The binder covers a largely hydrophobic patch on a GntR family DNA-binding transcriptional regulator from Microbacterium. The patch combines a helix face with neighboring loops, where exposed backbone offers hydrogen bonds.

Target sequence: MASRDARSLGEQVFHRIAEAIVVDELPPGMRVRDVALGQRFHVSRSPVREALHRLERIGLVEILPSRTTQVTIVNDQTVAQTLAYAGYQAGLAVRQSLPRLTASERRQALDLIDEVAQQADDPARGSAARRALFSFFSAHSGNAVHHAHMRDMEYAFERNLRSVVLPLGPIDRRCLAGLREATRRGDGDDGERWVRVLHGLAPLPASEEDPGISDGAPEPPAVRP

Starting binder, a 63-residue minibinder: MENLFDKKIEDFKDEKELEAFAKKELAPDFEKMSSGNRVYIMMLFNAHYGVSYTIEEFKEILK

Structure prediction before any mutation:
Amino acid sequence: MASRDARSLGEQVFHRIAEAIVVDELPPGMRVRDVALGQRFHVSRSPVREALHRLERIGLVEILPSRTTQVTIVNDQTVAQTLAYAGYQAGLAVRQSLPRLTASERRQALDLIDEVAQQADDPARGSAARRALFSFFSAHSGNAVHHAHMRDMEYAFERNLRSVVLPLGPIDRRCLAGLREATRRGDGDDGERWVRVLHGLAPLPASEEDPGISDGAPEPPAVRP
Amino acid sequence: MENLFDKKIEDFKDEKELEAFAKKELAPDFEKMSSGNRVYIMMLFNAHYGVSYTIEEFKEILK
């Protein structure tokens, strides 16, 4: 209640339209009009237009050549572009946060990683667990500019990535284990690498099954230059 | 599909061999997947084999 009194009308309208898009009250491809939304939310056109511009910047609406605004569609290209973007940004958040975590924050991060694995087979709970994990890293990165952008993108991540399900096969289990160990050790670079592998943005590192790998060498601090 | 990650990049003579393998293993099931699963399996494929297909390129090799 008190926090809503502090937000601008444009910000309030943005959150309400974004939430409606996320829950398919305004479904993909639906044309939206600032006059109709103003009537729906009991506001003038100006804060609605502000909100629609902000929604366009995060990819939830688009302005067509006809000057018609519509909710964007979700297809394979939308998912691929969103997932790649999320992967690079999550990797940066991990890189910057892991060296900065307190002991209590590190325990929280480890629990959130475990939750990603535990919830992986339900699309909605899996998506929420991944968002909670990477939002946590972003909030603890010490990078307010990055965190502000990630907060703006949360609606687009939720809408566009809800159908992603981690199969928990050997690759993504190895990535989660790698991220967990990097988190335990505070190794930002290694954590970023595992997040990028998990998102297909970096190749899978050599394993003990690879002929070129020294055997019995997990990722301990002693092997790091 | 379950055998998709049983090989290494070194097991393939060239990119055409890799793509033929991907087509053999994935094409029967790929269209049945959600958008999220299609994209994510491609991303695991890219990571595992050290390649960088876009989703449009990946769909084309599975045609």

The binder's second helix makes most of the contacts, reaching from target D76, V79, A80 and L83 to the loop at S163–L166 and the stretch around L198. All structures and binding changes here are computed predictions, and none is confirmed by measurement. Each step makes substitutions in the best design so far and is compared with it.

## Step 1: M43L + E56V

Binder M43 rests against target A80, L83, A84 and H199, while E56, in the third helix, grazes target Q77. The change seems to hurt predicted binding. L43 reaches only L83, and V56 remains peripheral. Shorter, branched leucine probably fills this hydrophobic site less well than methionine.

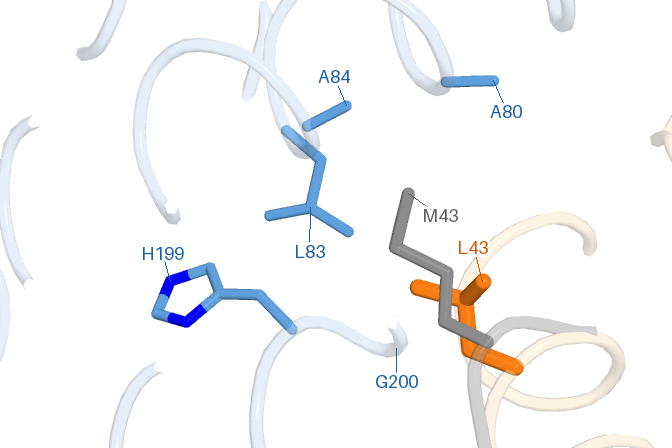
M43L near target A80, L83, A84 and H199, with the old side chain gray, the new one orange and target residues blue. Only one of the repeated predictions is pictured each time, with dashes for its possible hydrogen bonds; the text follows the consensus of the predictions, so the two can differ.

## Step 2: G36F + V39W + M43Y

The backbone of binder G36 hydrogen-bonds to target S163, while V39 and M43 line the target helix from D76 to A84. These substitutions are expected to weaken the complex greatly. No reliable binding arrangement emerges, perhaps because this close-fitting face cannot hold so many aromatic rings.

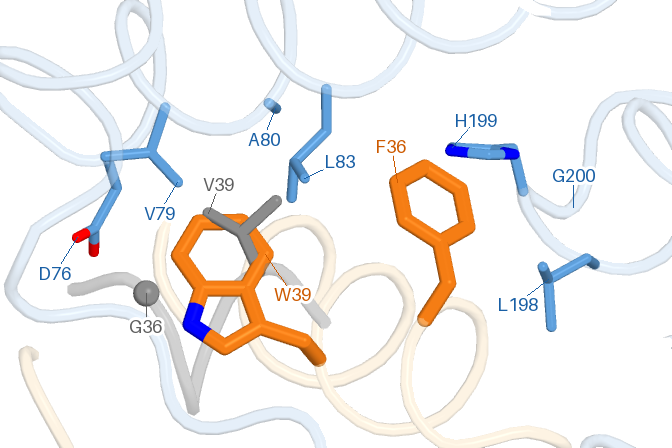
V39W and G36F with target D76, V79, A80 and L83.

## Step 3: S34N + Y40W + M43L

Binder S34, just before the second helix, hydrogen-bonds to the backbone of target S163. Y40 lies against target V164, L166 and P167 and bonds to the L198 backbone, with M43 a turn away. The trio likely makes a much looser binder. N34 only brushes S163, W40 gains L83 but loses the L198 bond, and L43 keeps only L83. These combined losses may explain the result.

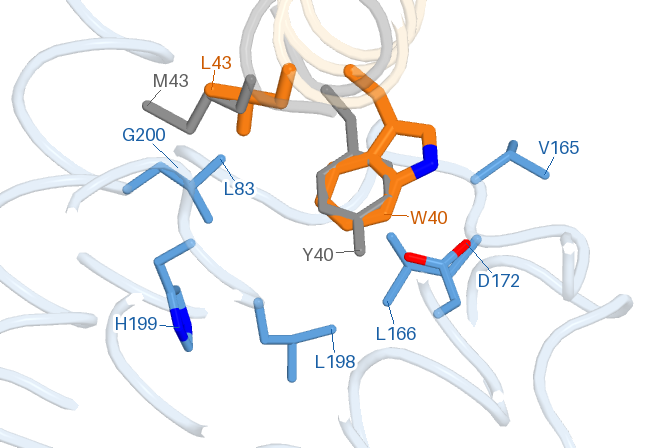
Y40W and M43L with target L83, L166, D172 and L198.

## Step 4: G36M + V39H + A47W

Binder G36 meets target S163, V39 touches D76, V79 and A80, and A47 makes a backbone hydrogen bond with target L204. With these substitutions, predicted affinity falls sharply. The binder cannot be placed with confidence. Every new side chain is larger, so crowding is plausible.

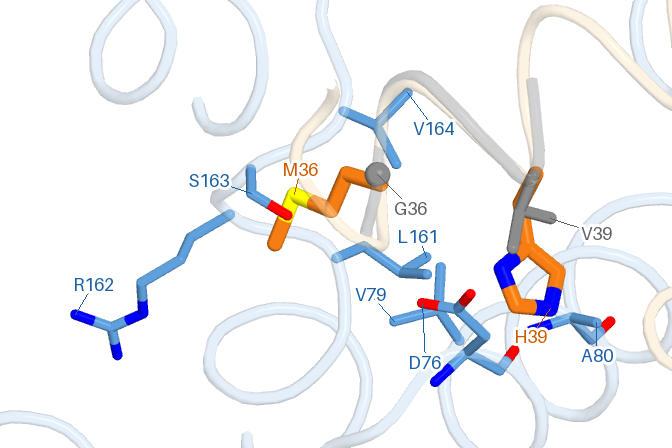
G36M and V39H laid onto the earlier design's pose, near target D76, V79, A80 and S163.

## Step 5: Y40S + A47K + I55Y

Binder Y40 spans the target's V164–P167 loop and L198, A47 meets target L204, and I55 touches target D76 and A80. The prediction is impaired binding. S40 bonds to the V165 backbone, K47 forms a salt bridge with target D172 and bonds to the L198 backbone, and Y55 bonds to D76. However, the binder shifts and loses its hydrogen bonds to S163. The new polar contacts apparently cannot offset this and the missing tyrosine packing.

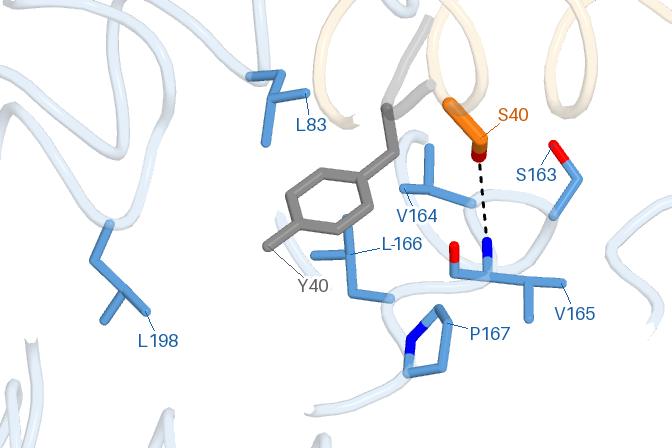
Y40S with target V164, V165, L166, P167 and L198.

## Step 6: G36S + V39I + A47F

Binder G36, V39 and A47 contact target S163, the D76–A80 surface and L204, respectively. The change seems to hurt badly in the prediction. S36 still bonds to S163, I39 keeps valine's partners, and F47 lies along target G200–A202 without the L204 bond. Binder I55 and K59 lose target D76. The contacts do not readily explain so large a drop.

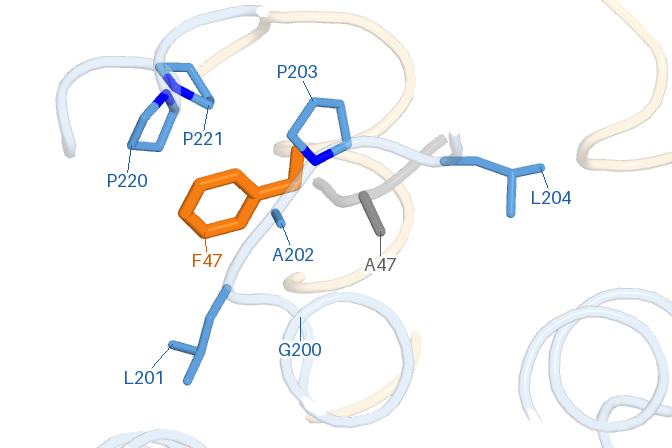
A47F with target G200, L201, A202 and L204.

## Step 7: S35A + G36V

Binder S35 hydrogen-bonds to target D76, and G36 to target S163. The pair is expected to weaken the complex. A35 touches N75 and D76 but has no hydroxyl to bond with, while V36 meets V79, L161 and V164. The binder moves, losing hydrogen bonds to the S163 and L198 backbones. Branched valine may be too wide here.

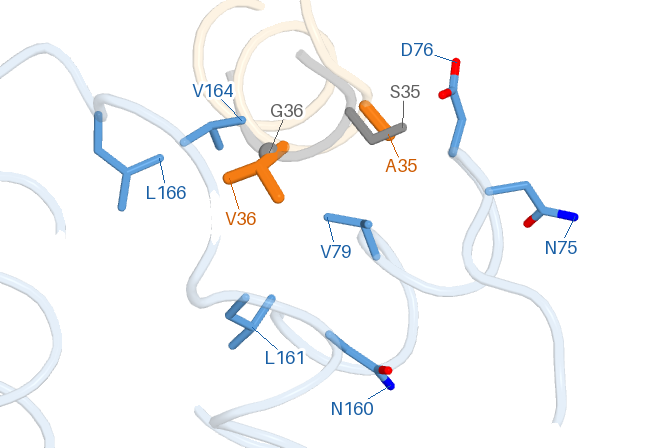
G36V and S35A with target D76, V79, L161 and V164.

## Step 8: S34Y + V39Y + M43F

Binder S34 bonds to target S163, while V39 and M43 flank target A80. These substitutions likely make a far looser binder. The modelled complex has no dependable arrangement. As in step 2, rings at 39 and 43 may collide with the target helix.

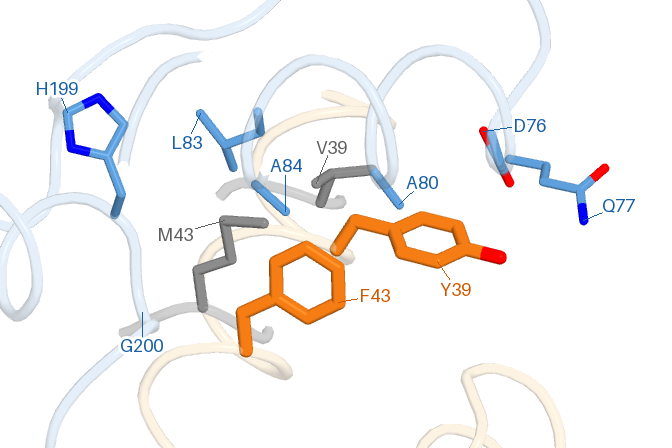
M43F and V39Y with target D76, A80, L83 and H199.

## Step 9: S34Q + M43W + A47M

Binder S34 and A47 bond to the backbone of target S163 and L204, and M43 sits by target A80 and L83. Computed affinity falls steeply with this set. Q34 and M47 keep their neighbors but lose the hydrogen bonds, and W43 trades the A80–A84 surface for H199 and G200. The binder shifts, possibly to accommodate the added bulk.

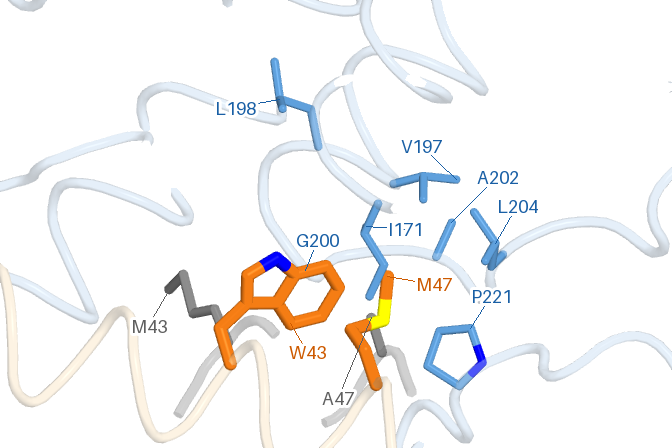
M43W and A47M with target L198, G200, A202 and L204.

## Step 10: G36L + A47I + E56F

Binder G36 and A47 bond through their backbones to target S163 and L204, while E56 skims target Q77. The prediction is severely impaired binding. L36 meets V79 and L161, I47 meets I171 and L204, and F56 rests on Q77. The extra hydrophobic contact seems poor compensation for a displaced binder that loses its bonds to S163 and L204.

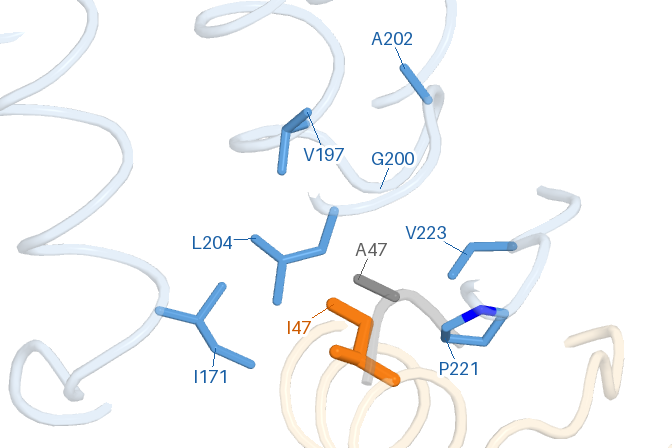
A47I with target I171, G200, A202 and L204.

## Step 11: S34L + N37L + M43L

Binder S34 and N37 hydrogen-bond to the backbone of target S163 and V165, and M43 covers target A80 and L83. The change seems very harmful to predicted binding. No trustworthy docking results. Leucine side chains cannot hydrogen-bond, so the target loop may be left without its polar partners.

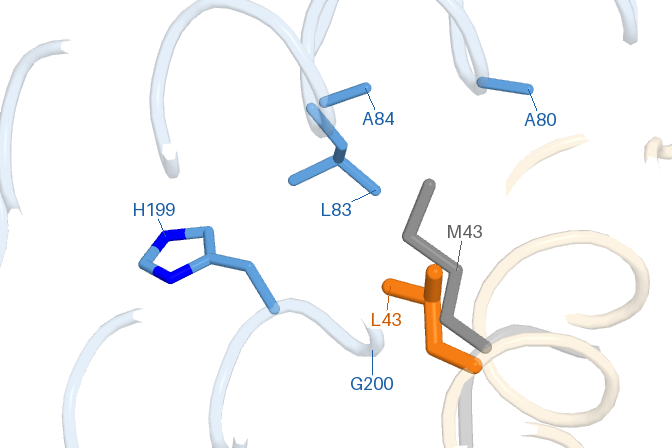
M43L with target A80, L83, A84 and H199.

## Step 12: R38E + Y40F + E56K

Binder R38 forms a salt bridge with target D76, Y40 bonds to the target L198 backbone, and E56 lies at the rim near target Q77. This set is expected to leave binding about unchanged. E38 and K56 make no lasting contact. F40 loses the hydrogen bond but nestles among L83, V164, L166, L168, L198 and H199. Either that packing offsets the lost polar contacts, or they contribute little.

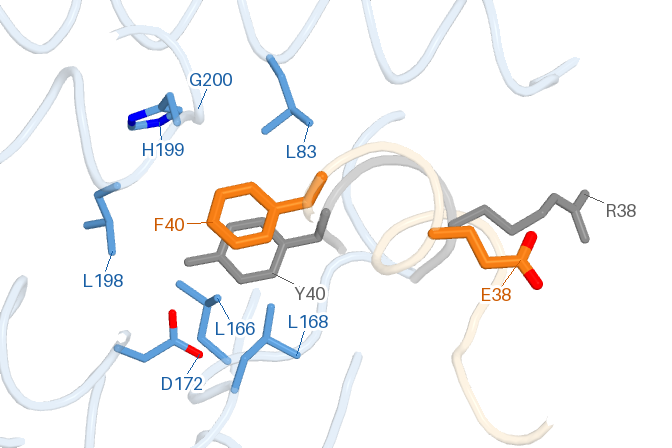
Y40F and R38E with target L83, L166, L168 and L198.

## Step 13: K8L + G36L + H48T

Binder K8 grazes target D210, G36 bonds to target S163, and H48 leans on target I171. The trio likely makes a much looser binder. L8 has no stable partner, T48 only skims I171 and R224, and L36 presses against V79, L161 and V164. The binder again shifts and loses its S163 bonds, suggesting that leucine is too large at 36.

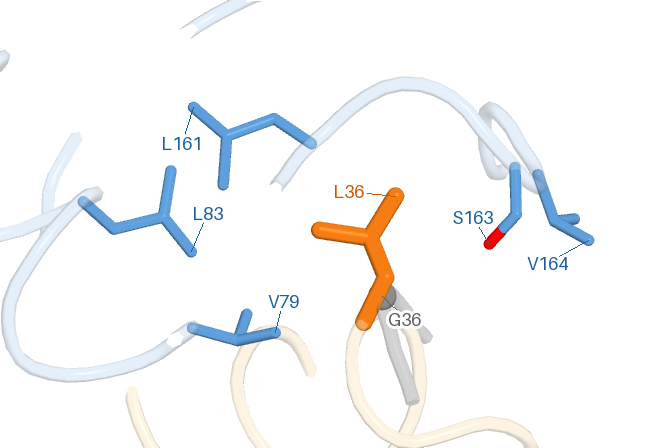
G36L with target V79, L161, S163 and V164.

## Step 14: E2K + G36A + Y40R

Binder E2 has no regular target partner, G36 bonds to target S163, and Y40 lies between the target's V164–P167 loop and L198. With these substitutions, predicted affinity rises, and this becomes the best design so far. K2 just reaches target P170, and A36 fits against V79, S163 and V164. R40 touches L83, keeps the L198 backbone bond and adds a salt bridge to target D172. A methyl group may fill the gap at 36 while arginine supplies both length and complementary charge, though neither is tested alone.

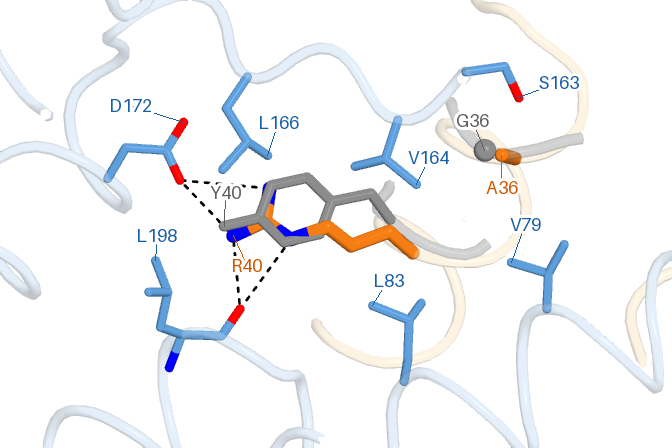
Y40R and G36A with target V79, L83, S163, D172 and L198.

## Step 15: S34N + K59E

In the design from step 14, binder S34 bonds to the target S163 backbone, and K59 forms a salt bridge with target D76. The prediction is improved binding, so both substitutions are carried forward. N34 keeps the S163 bond, while E59 gives up its target contact. Binder M33 now touches target L168 and H48 bonds to the target L204 backbone, though L44 leaves target I171. These adjustments may account for the gain. S34N also appears in step 3, so its value may depend on the accompanying substitutions.

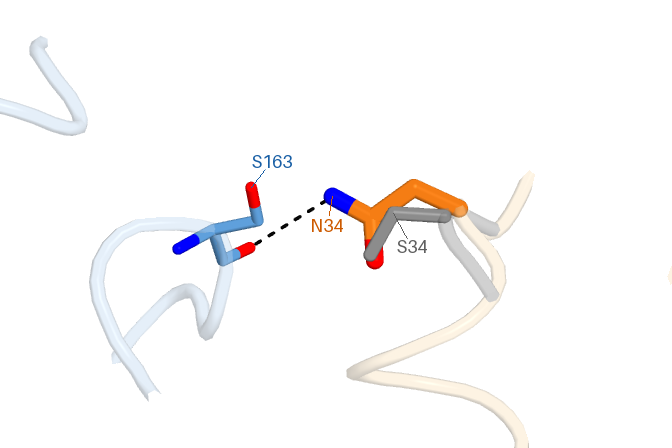
S34N with target S163.

## Step 16: S35N + V39A + I55H

Binder S35 and I55 now only brush target D76, while V39 sits against D76, V79 and A80. The change seems to hurt predicted binding greatly. N35 touches D76 and H55 bonds to its backbone, but A39 no longer reaches it. The binder's M33 and N37 lose target L168, and H48 loses its L204 bond. Alanine may underfill the site at 39, although the other substitutions could share the blame.

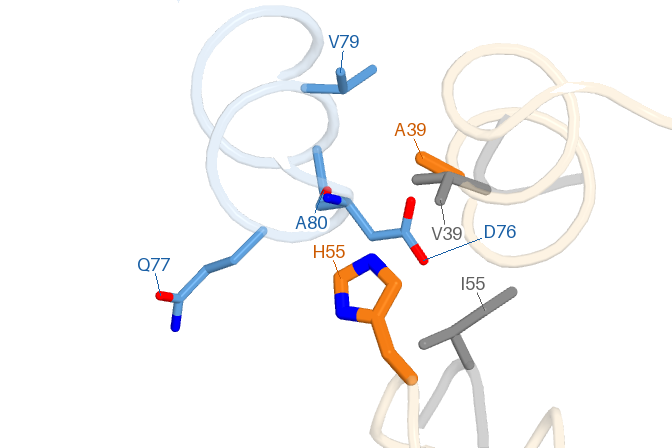
V39A and I55H with target D76, Q77, V79 and A80.

## The resulting design

The best design overall comes from step 15 and carries E2K + S34N + G36A + Y40R + K59E. It is predicted to bind far better than the starting design, with a confidently modelled interface.

Final sequence: MKNLFDKKIEDFKDEKELEAFAKKELAPDFEKMNSANRVRIMMLFNAHYGVSYTIEEFEEILK

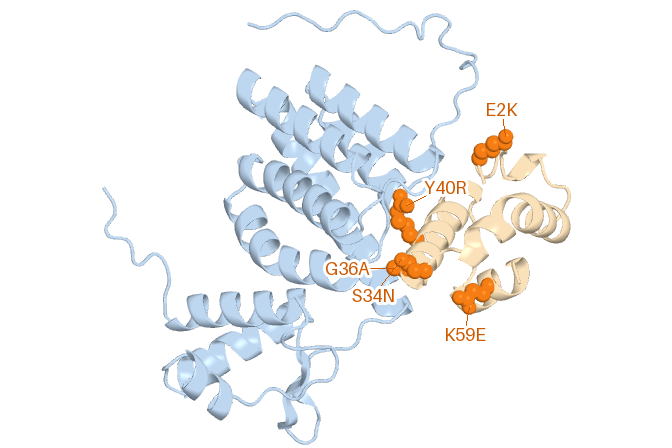
The final complex, with the target pale blue, the binder pale orange and side chains that differ from the start as orange spheres.

## What this target wants

The predictions favor a closely fitted second helix, though grouped substitutions make each positional preference an inference. Small polar side chains at binder 34 and 37, both asparagine in the best design, bond to the backbone of target S163 and V165. Alanine suits 36, while valine at 39 and flexible methionine at 43 cover the target's V79, A80 and L83. Arginine at 40 links target D172 with the L198 backbone. Alanine at 47 lies along target G200–A202, and histidine at 48 bonds to target L204.

The predictions disfavor anything larger than alanine at 36 or 47, aromatic rings at 39 or 43, leucine at 43, and the removal of polar partners from the target's S163–V165 loop. Salt bridges to target D76 appear dispensable, and new contacts seem to be of little use when they move the binder off that loop.